# An antibody Fv against a bacterial molybdopterin synthase sulfur carrier subunit

Target sequence: MDINLYATLRPIVGQKTIEVDLQPDANAQDLLDALVAKYPSMQEELLDEQMRLLPHMKMFINGREVVYLEEKFDYILKSTDTIDIFPPVGGG

Starting heavy (HC) and light (LC) variable domains: VH: QVQLQQPGAEVVKPGASVRLSCKASGYTFTLQFMNWVKQRPGQGLEWIGNILPRSGITNHNEKFKSKATLTADTSSSTAYMQLSSLTSDDSAVYYCARPSSTSTALAYWGQGTTLTVSS VL: DVQMTQSPASLSVSVGETVTITCRASENILKYLAWYQQKQGKSPQLLVYAASYLAAGVPSRFSGSGSGTQYSLKINSLQSEDFGSYYCQHYILYPLTFGSGTKLEIK

Predicted starting complex, target first:
């Protein structure tokens, strides 16, 4: 599963897109777990102490933010899905 | 209130295997990586690997990938490390450690298990 | 793999003096660096995370600094309970690696 990273997340991994390995029928939360299992420095940038995506971080699946899906983070990923993770929009 | 309990000592023979335990309390065991660290007598610290108990995902330092098998039992809140094909080079103190809630730096450490591999 | 080069290997100093221990990473670790104290016969204890933030309960005489590949731990007004070994450790990527340690001996 490929994940597109933006802005301040790119310097951590040195590239725009990373790959994580997922079990069959993995959900969006499993993807977050796999991401931080591959990149330890990502955990404090992306997740709270309950391993939930921080409110200011935006995760999109096929252009739609995960929090607006009916399943939310229980959404079962498809191999053709496009995943994007954005840190907060700058400026105030 | 976070506690990581490890047995104080283990004595084993060369060629055997041993399973070291780390019993966690005071936090949600499934939601934190459990790390294992080796320290040979009079020497520095070496990271062996970790496990996320919720998913079973493991990471290993390549040096230890064939030596150490990491597992977790969520019903007992206990992490395990099995060390195989033991030699005298495996004689060391082995710590379990988990991150803080605000960073992946290792904030909580067990007391360590002293493993002696002796004929 | 990211290598950590820690110096000095040992120091002998008096109570009340100021000590600086340094770590160099083989590549930019973006301040994903921790410092640990280990007293004789005890487990390591976290002192600093994210290069400059003190862990809970750590006295303010400890401070961390640095960026890129170069990092330091400073101990102001050294106390007798501060002797032991100190280790840096990066956590930017796996594998996690520690510096070789600095043994702090009190004169």
């Amino acid at each position: 599963m490929d994940i597109n990273l933006y802005a301040t997340l790119r310097p951590i991994v040195g590239q725009k897109t990373i790959e994580v390995d997922l079990q069959p029928d993995a959900n969006a939360q499993d993807l977050l777990d796999a991401l931080v299992a591959k990149y330890p420095s990502m955990q404090e940038e992306l997740l709270d102490e309950q391993m939930r995506l921080l409110p200011h971080m935006k995760m999109f699946i096929n252009g739609r933010e995960v929090v607006y899906l009916e399943e939310k983070f229980d959404y079962i990923l498809k191999s053709t899905d496009t995943i994007d993770i954005f840190p907060p929009v700058g400026g105030g | 209130q976070v506690q990581l309990q490890q047995p104080g000592a283990e004595v084993v023979k060369p060629g055997a295997s041993v399973r070291l335990s780390c019993k966690a309390s005071g936090y949600t065991f499934t939601l934190q990586f459990m790390n294992w660290v080796k320290q040979r007598p009079g020497q520095g610290l070496e990271w062996i690997g970790n496990i996320l108990p919720r998913s079973g995902i493991t990471n290993h330092n390549e040096k230890f990938k064939s030596k150490a098998t990491l597992t977790a039992d969520t019903s007992s809140s206990t992490a395990y490390m099995q060390l195989s094909s033991l030699t005298s080079d495996d004689s060391a103190v082995y710590y379990c450690a988990r991150p803080s809630s605000t960073s992946t730096a290792l904030a909580y450490w067990g007391q360590g298990t002293t493993l002696t591999v002796s004929s | 793999d990211v290598q950590m080069t820690q110096s000095p290997a040992s120091l002998s100093v008096s109570v009340g003096e100021t000590v600086t221990i340094t770590c160099r990473a083989s590549e930019n670790i973006l301040k994903y660096l921790a410092w640990y104290q280990q007293k004789q016969g005890k487990s390591p204890q976290l002192l600093v995370y994210a290069a400059s933030y003190l862990a809970a309960g750590v006295p303010s005489r400890f401070s961390g600094s640095g960026s890129g590949t170069q990092y330091s731990l400073k101990i102001n007004s050294l106390q007798s309970e501060d002797f032991g070994s100190y280790y840096c450790q990066h956590y930017i990527l796996y594998p996690l690696t520690f510096g070789s340690g600095t043994k702090l001996e009190i004169k």

Numbering runs sequentially along each chain, and residues without an HC or LC label belong to the target.

The site was largely helical. It combined nonpolar side chains (Ile12, Ala37, Pro40, Met51) with polar ones (Ser41, Gln43, Gln50) and acidic ones (Asp33, Glu44, Glu45, Glu49). All structures and outcomes here were predicted by a model rather than measured, so real binding may differ.

## HC L31N, HC T104I and LC I92F

This mutant ranked far better than the starting design. In CDR-H1, HC Leu31 had rested against Gln50 and Met51, whereas the asparagine amide hydrogen-bonded to Gln50. In CDR-H3, HC Ile104 kept threonine's contact with Gln43, lost a backbone hydrogen bond to Glu44 and reached Pro40, a natural partner for a nonpolar side chain. LC Phe92 preserved a backbone hydrogen bond to Ser41. Their individual contributions could not be separated, and all three were carried forward.

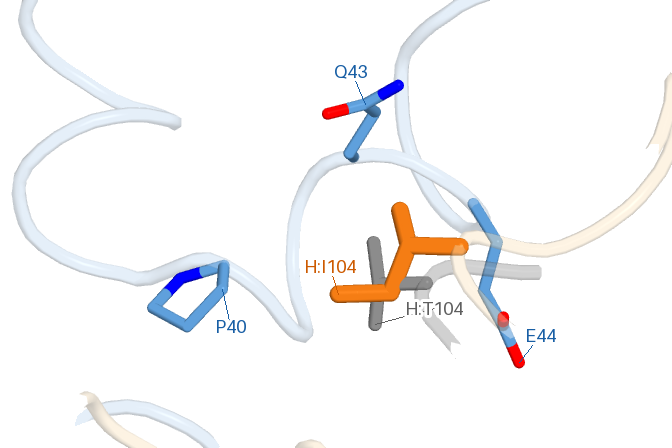
HC T104I beside Pro40, Gln43 and Glu44, with the old side chain gray, the new one orange and target residues blue. These views use one predicted model apiece and draw its polar contacts as dashes; a bond that most other predictions lack is treated as absent in the text.

## HC I104H

Histidine here ranked worse than the best design so far. It still touched Pro40 and turned the packing against Gln43 into a hydrogen bond, while HC Gln32 lost its own bond to Gln43. A polar ring may have suited the proline surface less well than isoleucine, which was kept.

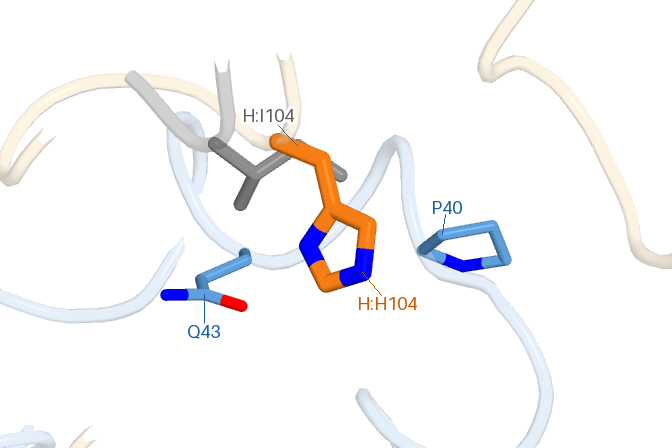
HC I104H with Pro40 and Gln43.

## HC S101D

This substitution was predicted to destabilize the complex. Both serine and aspartate lay against Glu49, but aspartate brought a negative charge next to another, so repulsion was the likely cost. HC Ser101 stayed.

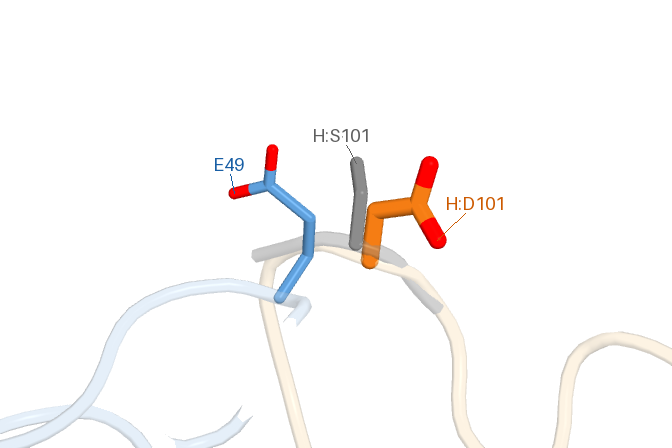
HC S101D next to Glu49.

## LC F92Y

The ranking hardly moved. Tyrosine in this CDR-L3 position kept the backbone bond to Ser41 and added a hydrogen bond to the backbone of Ile12. Elsewhere, the bond between HC Gln32 and Gln43 disappeared, possibly offsetting that gain. LC Phe92 was retained.

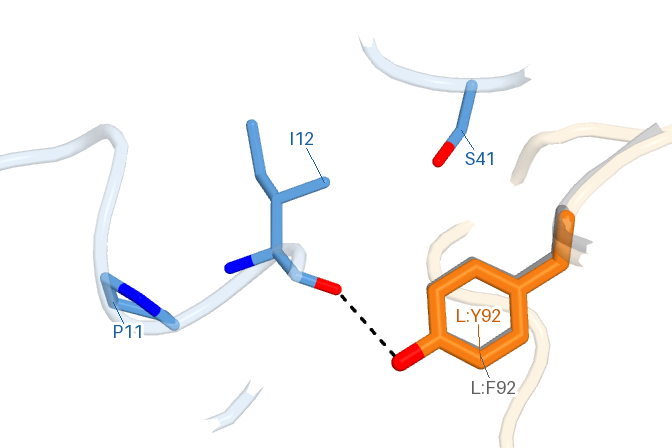
LC F92Y with Pro11, Ile12 and Ser41.

## HC S103L, LC Y32R and LC Y94N

Together, these ranked worse and were dropped. HC Leu103 could only lean on Glu44, where serine had made a hydrogen bond. LC Arg32 formed salt bridges with Glu44 and Glu45 but gave up tyrosine's contact with Ile12. LC Asn94 stayed against Pro40 and replaced ring packing on Ala37 with a bond to its backbone. The new polar interactions apparently did not repay the losses, though no single substitution could be blamed.

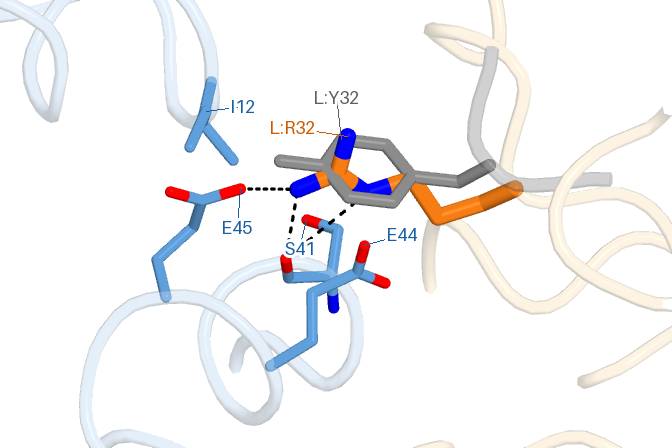
LC Y32R among Ile12, Ser41, Glu44 and Glu45.

## HC F33W

Tryptophan was predicted to stabilize the complex, and this mutant became the best design so far. Like phenylalanine, it packed against Ala37 and Met51, but it also hydrogen-bonded to Gln43. An indole offers both a broad nonpolar face and an NH donor, which probably suited this mixed surface. LC Tyr91 also gained a main-chain bond with Ser41.

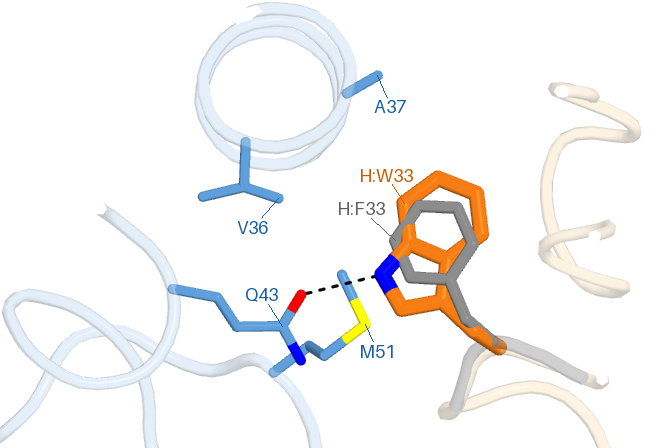
HC F33W with Val36, Ala37, Gln43 and Met51.

## LC Y91F

Removing this hydroxyl left the ranking about the same. The main-chain bond with Ser41 survived, while the hydrogen bond and packing with Glu44 were lost, suggesting that those contacts mattered little. LC Tyr91 remained in place.

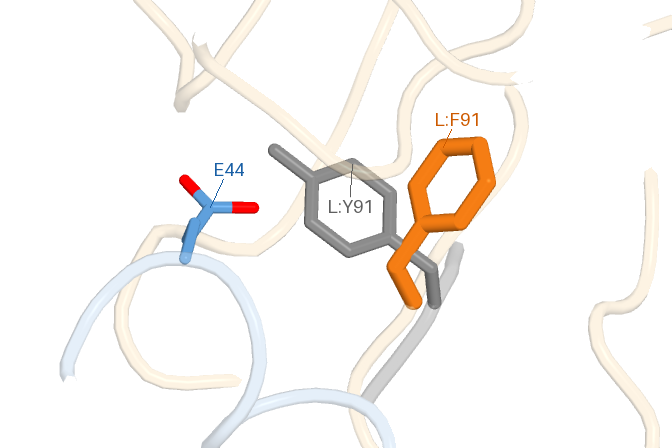
LC Y91F near Glu44.

## LC Y94A

The alanine mutant ranked far worse and was discarded. LC Tyr94 had covered Ala37 and Pro40, whereas alanine made only a main-chain bond with Lys38. The salt bridge from HC Arg98 to Glu49 also vanished. A methyl group presumably could not replace the ring on this nonpolar patch.

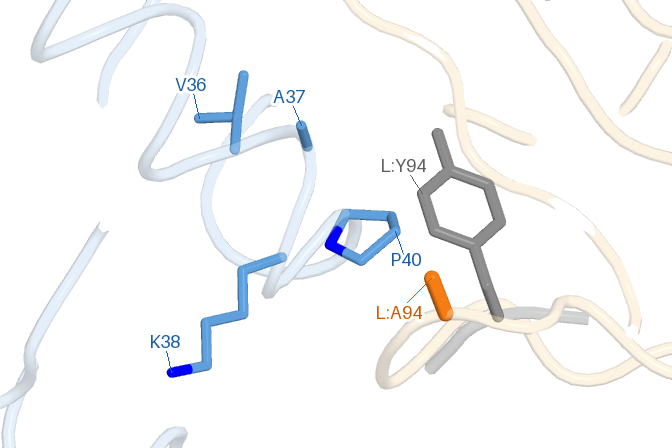
LC Y94A with Val36, Ala37, Lys38 and Pro40.

## HC T28Q

This change made no appreciable difference to the ranking. Threonine had only grazed Gln50, and the longer glutamine settled against it. Extra contact at the rim of the interface seemed to be worth little, and HC Thr28 was kept.

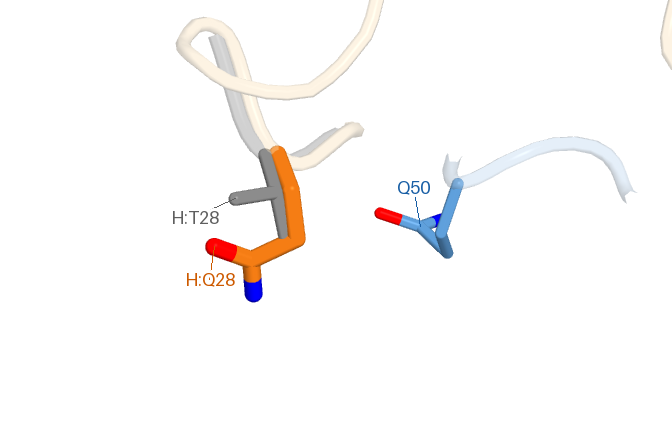
HC T28Q beside Gln50.

## HC N31F, HC R54G and LC F92E

This combination ranked far worse and was not kept. No reliable binding arrangement emerged, so only the old contacts could be interpreted. Phenylalanine could not reproduce the side-chain hydrogen bond from HC Asn31 to Gln50. Glycine removed the CDR-H2 side chain, HC Arg54, that had paired with Asp33, and LC Glu92 added negative charge facing an acidic site. Any of these could have contributed.

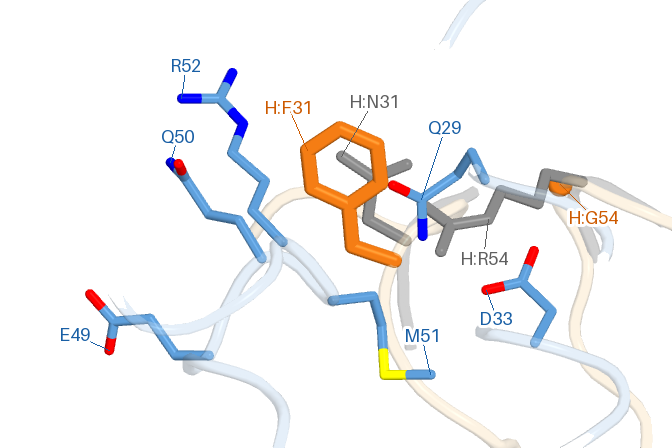
HC R54G and HC N31F with Gln29, Asp33, Glu49, Gln50, Met51 and Arg52.

## LC Y32W

The larger ring was predicted to destabilize the complex strongly. In CDR-L1, LC Tyr32 had touched Ile12, Ser41 and Glu44 while hydrogen-bonding to Glu45. Tryptophan lay against Ser41, Glu44 and Glu45, but lost both that bond and the Ile12 contact. Tyrosine, which stayed, appeared to have the shape and hydroxyl needed to span nonpolar and acidic neighbours.

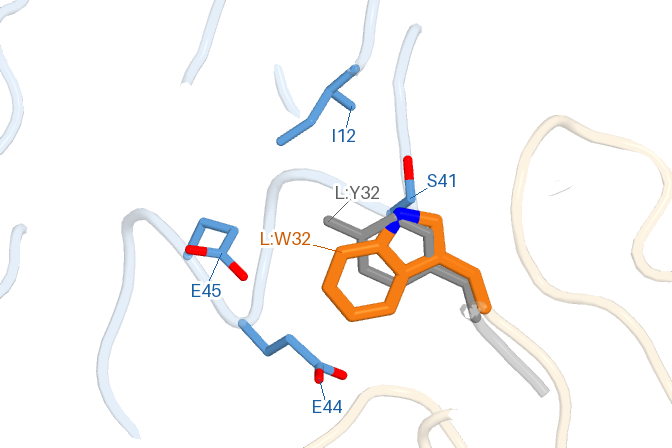
LC Y32W among Ile12, Ser41, Glu44 and Glu45.

## HC R54V

Valine ranked far worse, and the model could not place this mutant on the target with confidence. HC Arg54 had packed against Gln29, formed a salt bridge with Asp33 and hydrogen-bonded to the backbone of Gln50 and Met51. A short hydrocarbon has neither the reach nor the charge for this network. Arginine was retained as a likely anchor, and its loss could also have explained the earlier glycine result.

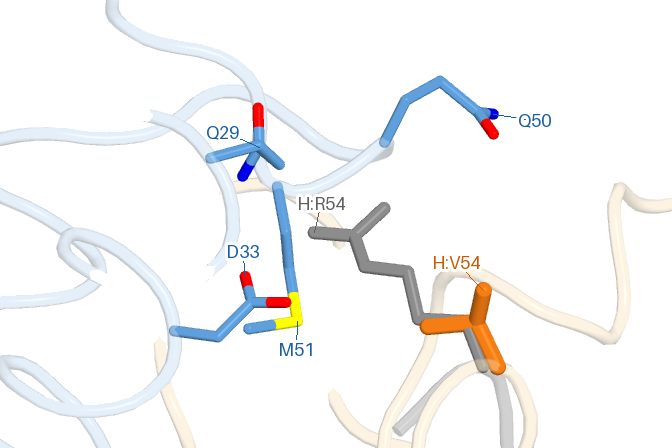
HC R54V laid onto the earlier design's pose, with Gln29, Asp33, Gln50 and Met51.

## HC N59Y, HC S101T and LC L30I

These substitutions ranked far worse as a group and were set aside. HC Tyr59 and LC Ile30 turned glancing contacts into packing on Ala37 and Ile12, respectively, and HC Thr101 lay against Glu49 as serine had. These local contacts did not explain the drop. Losses elsewhere may have mattered: HC Arg54 released the Gln50 backbone, and HC Arg98 lost its salt bridge to Glu49, although LC Lys31 gained one to Glu45.

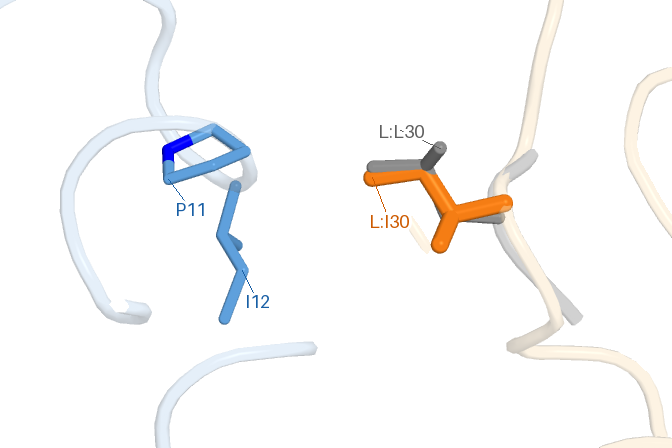
LC L30I with Pro11 and Ile12.

## HC N31L, HC W33F and LC F92I

Restoring these starting residues ranked far worse, so the best design so far stood. HC Leu31 packed on Gln50 and Met51 without asparagine's hydrogen bond. HC Phe33 touched Val36, Ala37 and Gln43 but lacked tryptophan's bond to Gln43, while LC Ile92 kept the backbone bond to Ser41. Only HC T104I still distinguished this mutant from the start, so that substitution alone could not sustain the improvement.

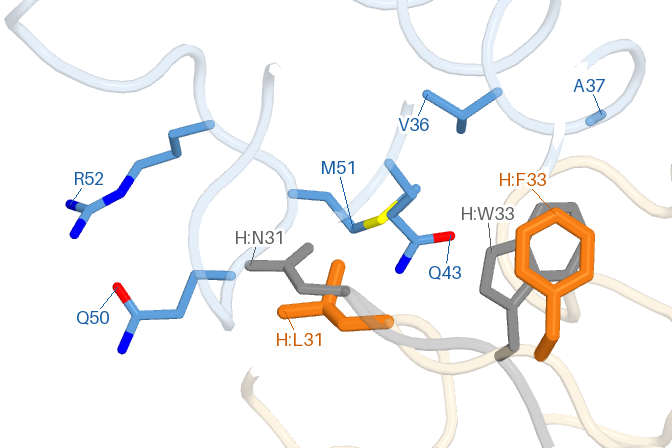
HC W33F and HC N31L with Val36, Ala37, Gln43, Gln50, Met51 and Arg52.

## HC N59D, HC S103R and LC L96E

The mutant ranked far worse, had no dependable predicted placement and was rejected. HC Asn59 had just brushed Ala37, HC Ser103 had rested on Glu44 and LC Leu96 had packed against Pro40. Arginine might have complemented Glu44, but the other substitutions put carboxylates near nonpolar residues. Burying a charge against Pro40 was a plausible cause, though it was not tested alone.

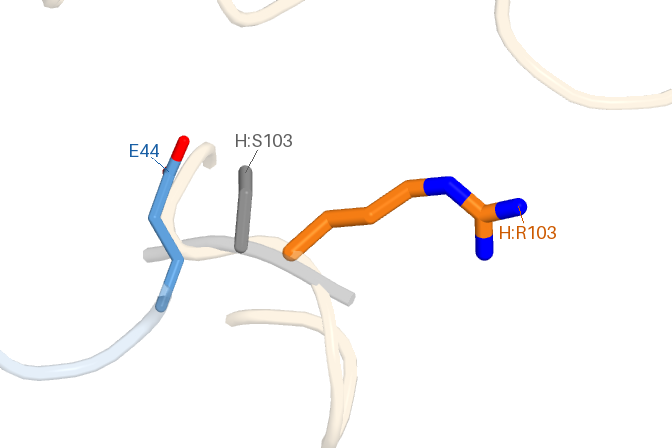
HC S103R laid onto the earlier design's pose, beside Glu44.

## The overall best design

The best design carried HC L31N, HC F33W, HC T104I and LC I92F. It ranked far better than the start, with a confidently predicted interface.

Its sequences were: VH: QVQLQQPGAEVVKPGASVRLSCKASGYTFTNQWMNWVKQRPGQGLEWIGNILPRSGITNHNEKFKSKATLTADTSSSTAYMQLSSLTSDDSAVYYCARPSSTSIALAYWGQGTTLTVSS VL: DVQMTQSPASLSVSVGETVTITCRASENILKYLAWYQQKQGKSPQLLVYAASYLAAGVPSRFSGSGSGTQYSLKINSLQSEDFGSYYCQHYFLYPLTFGSGTKLEIK

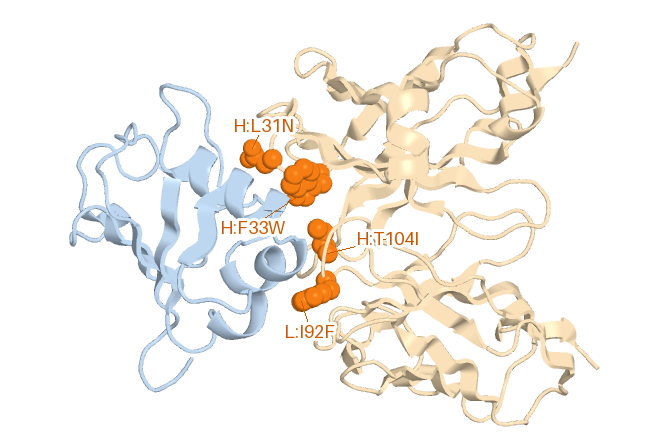
The whole final complex, with the target pale blue, the binder pale orange and side chains that differ from the start as orange spheres.

## What this target wants from a binder

The predictions favored a few side chains that each met several needs. HC Arg54 supplied reach and positive charge for Asp33 and the nearby backbone. HC Trp33 joined packing on Ala37 and Met51 to a hydrogen bond with Gln43, and LC Tyr32 spanned Ile12 and Glu45. The surface around Ala37 and Pro40 favored substantial nonpolar cover from LC Tyr94 and HC Ile104, with LC Leu96 alongside. HC Asn31 offered an amide to Gln50, although its benefit was never isolated. LC positions 91 and 92 held Ser41 through their backbones and accepted either phenylalanine or tyrosine.

The predictions disfavored shortening HC Arg54 or LC Tyr94, enlarging LC Tyr32 to tryptophan, putting histidine at HC 104 and placing an acid beside Glu49. An added hydrogen bond or salt bridge did not guarantee a better ranking, so each should be weighed against the contacts it displaces.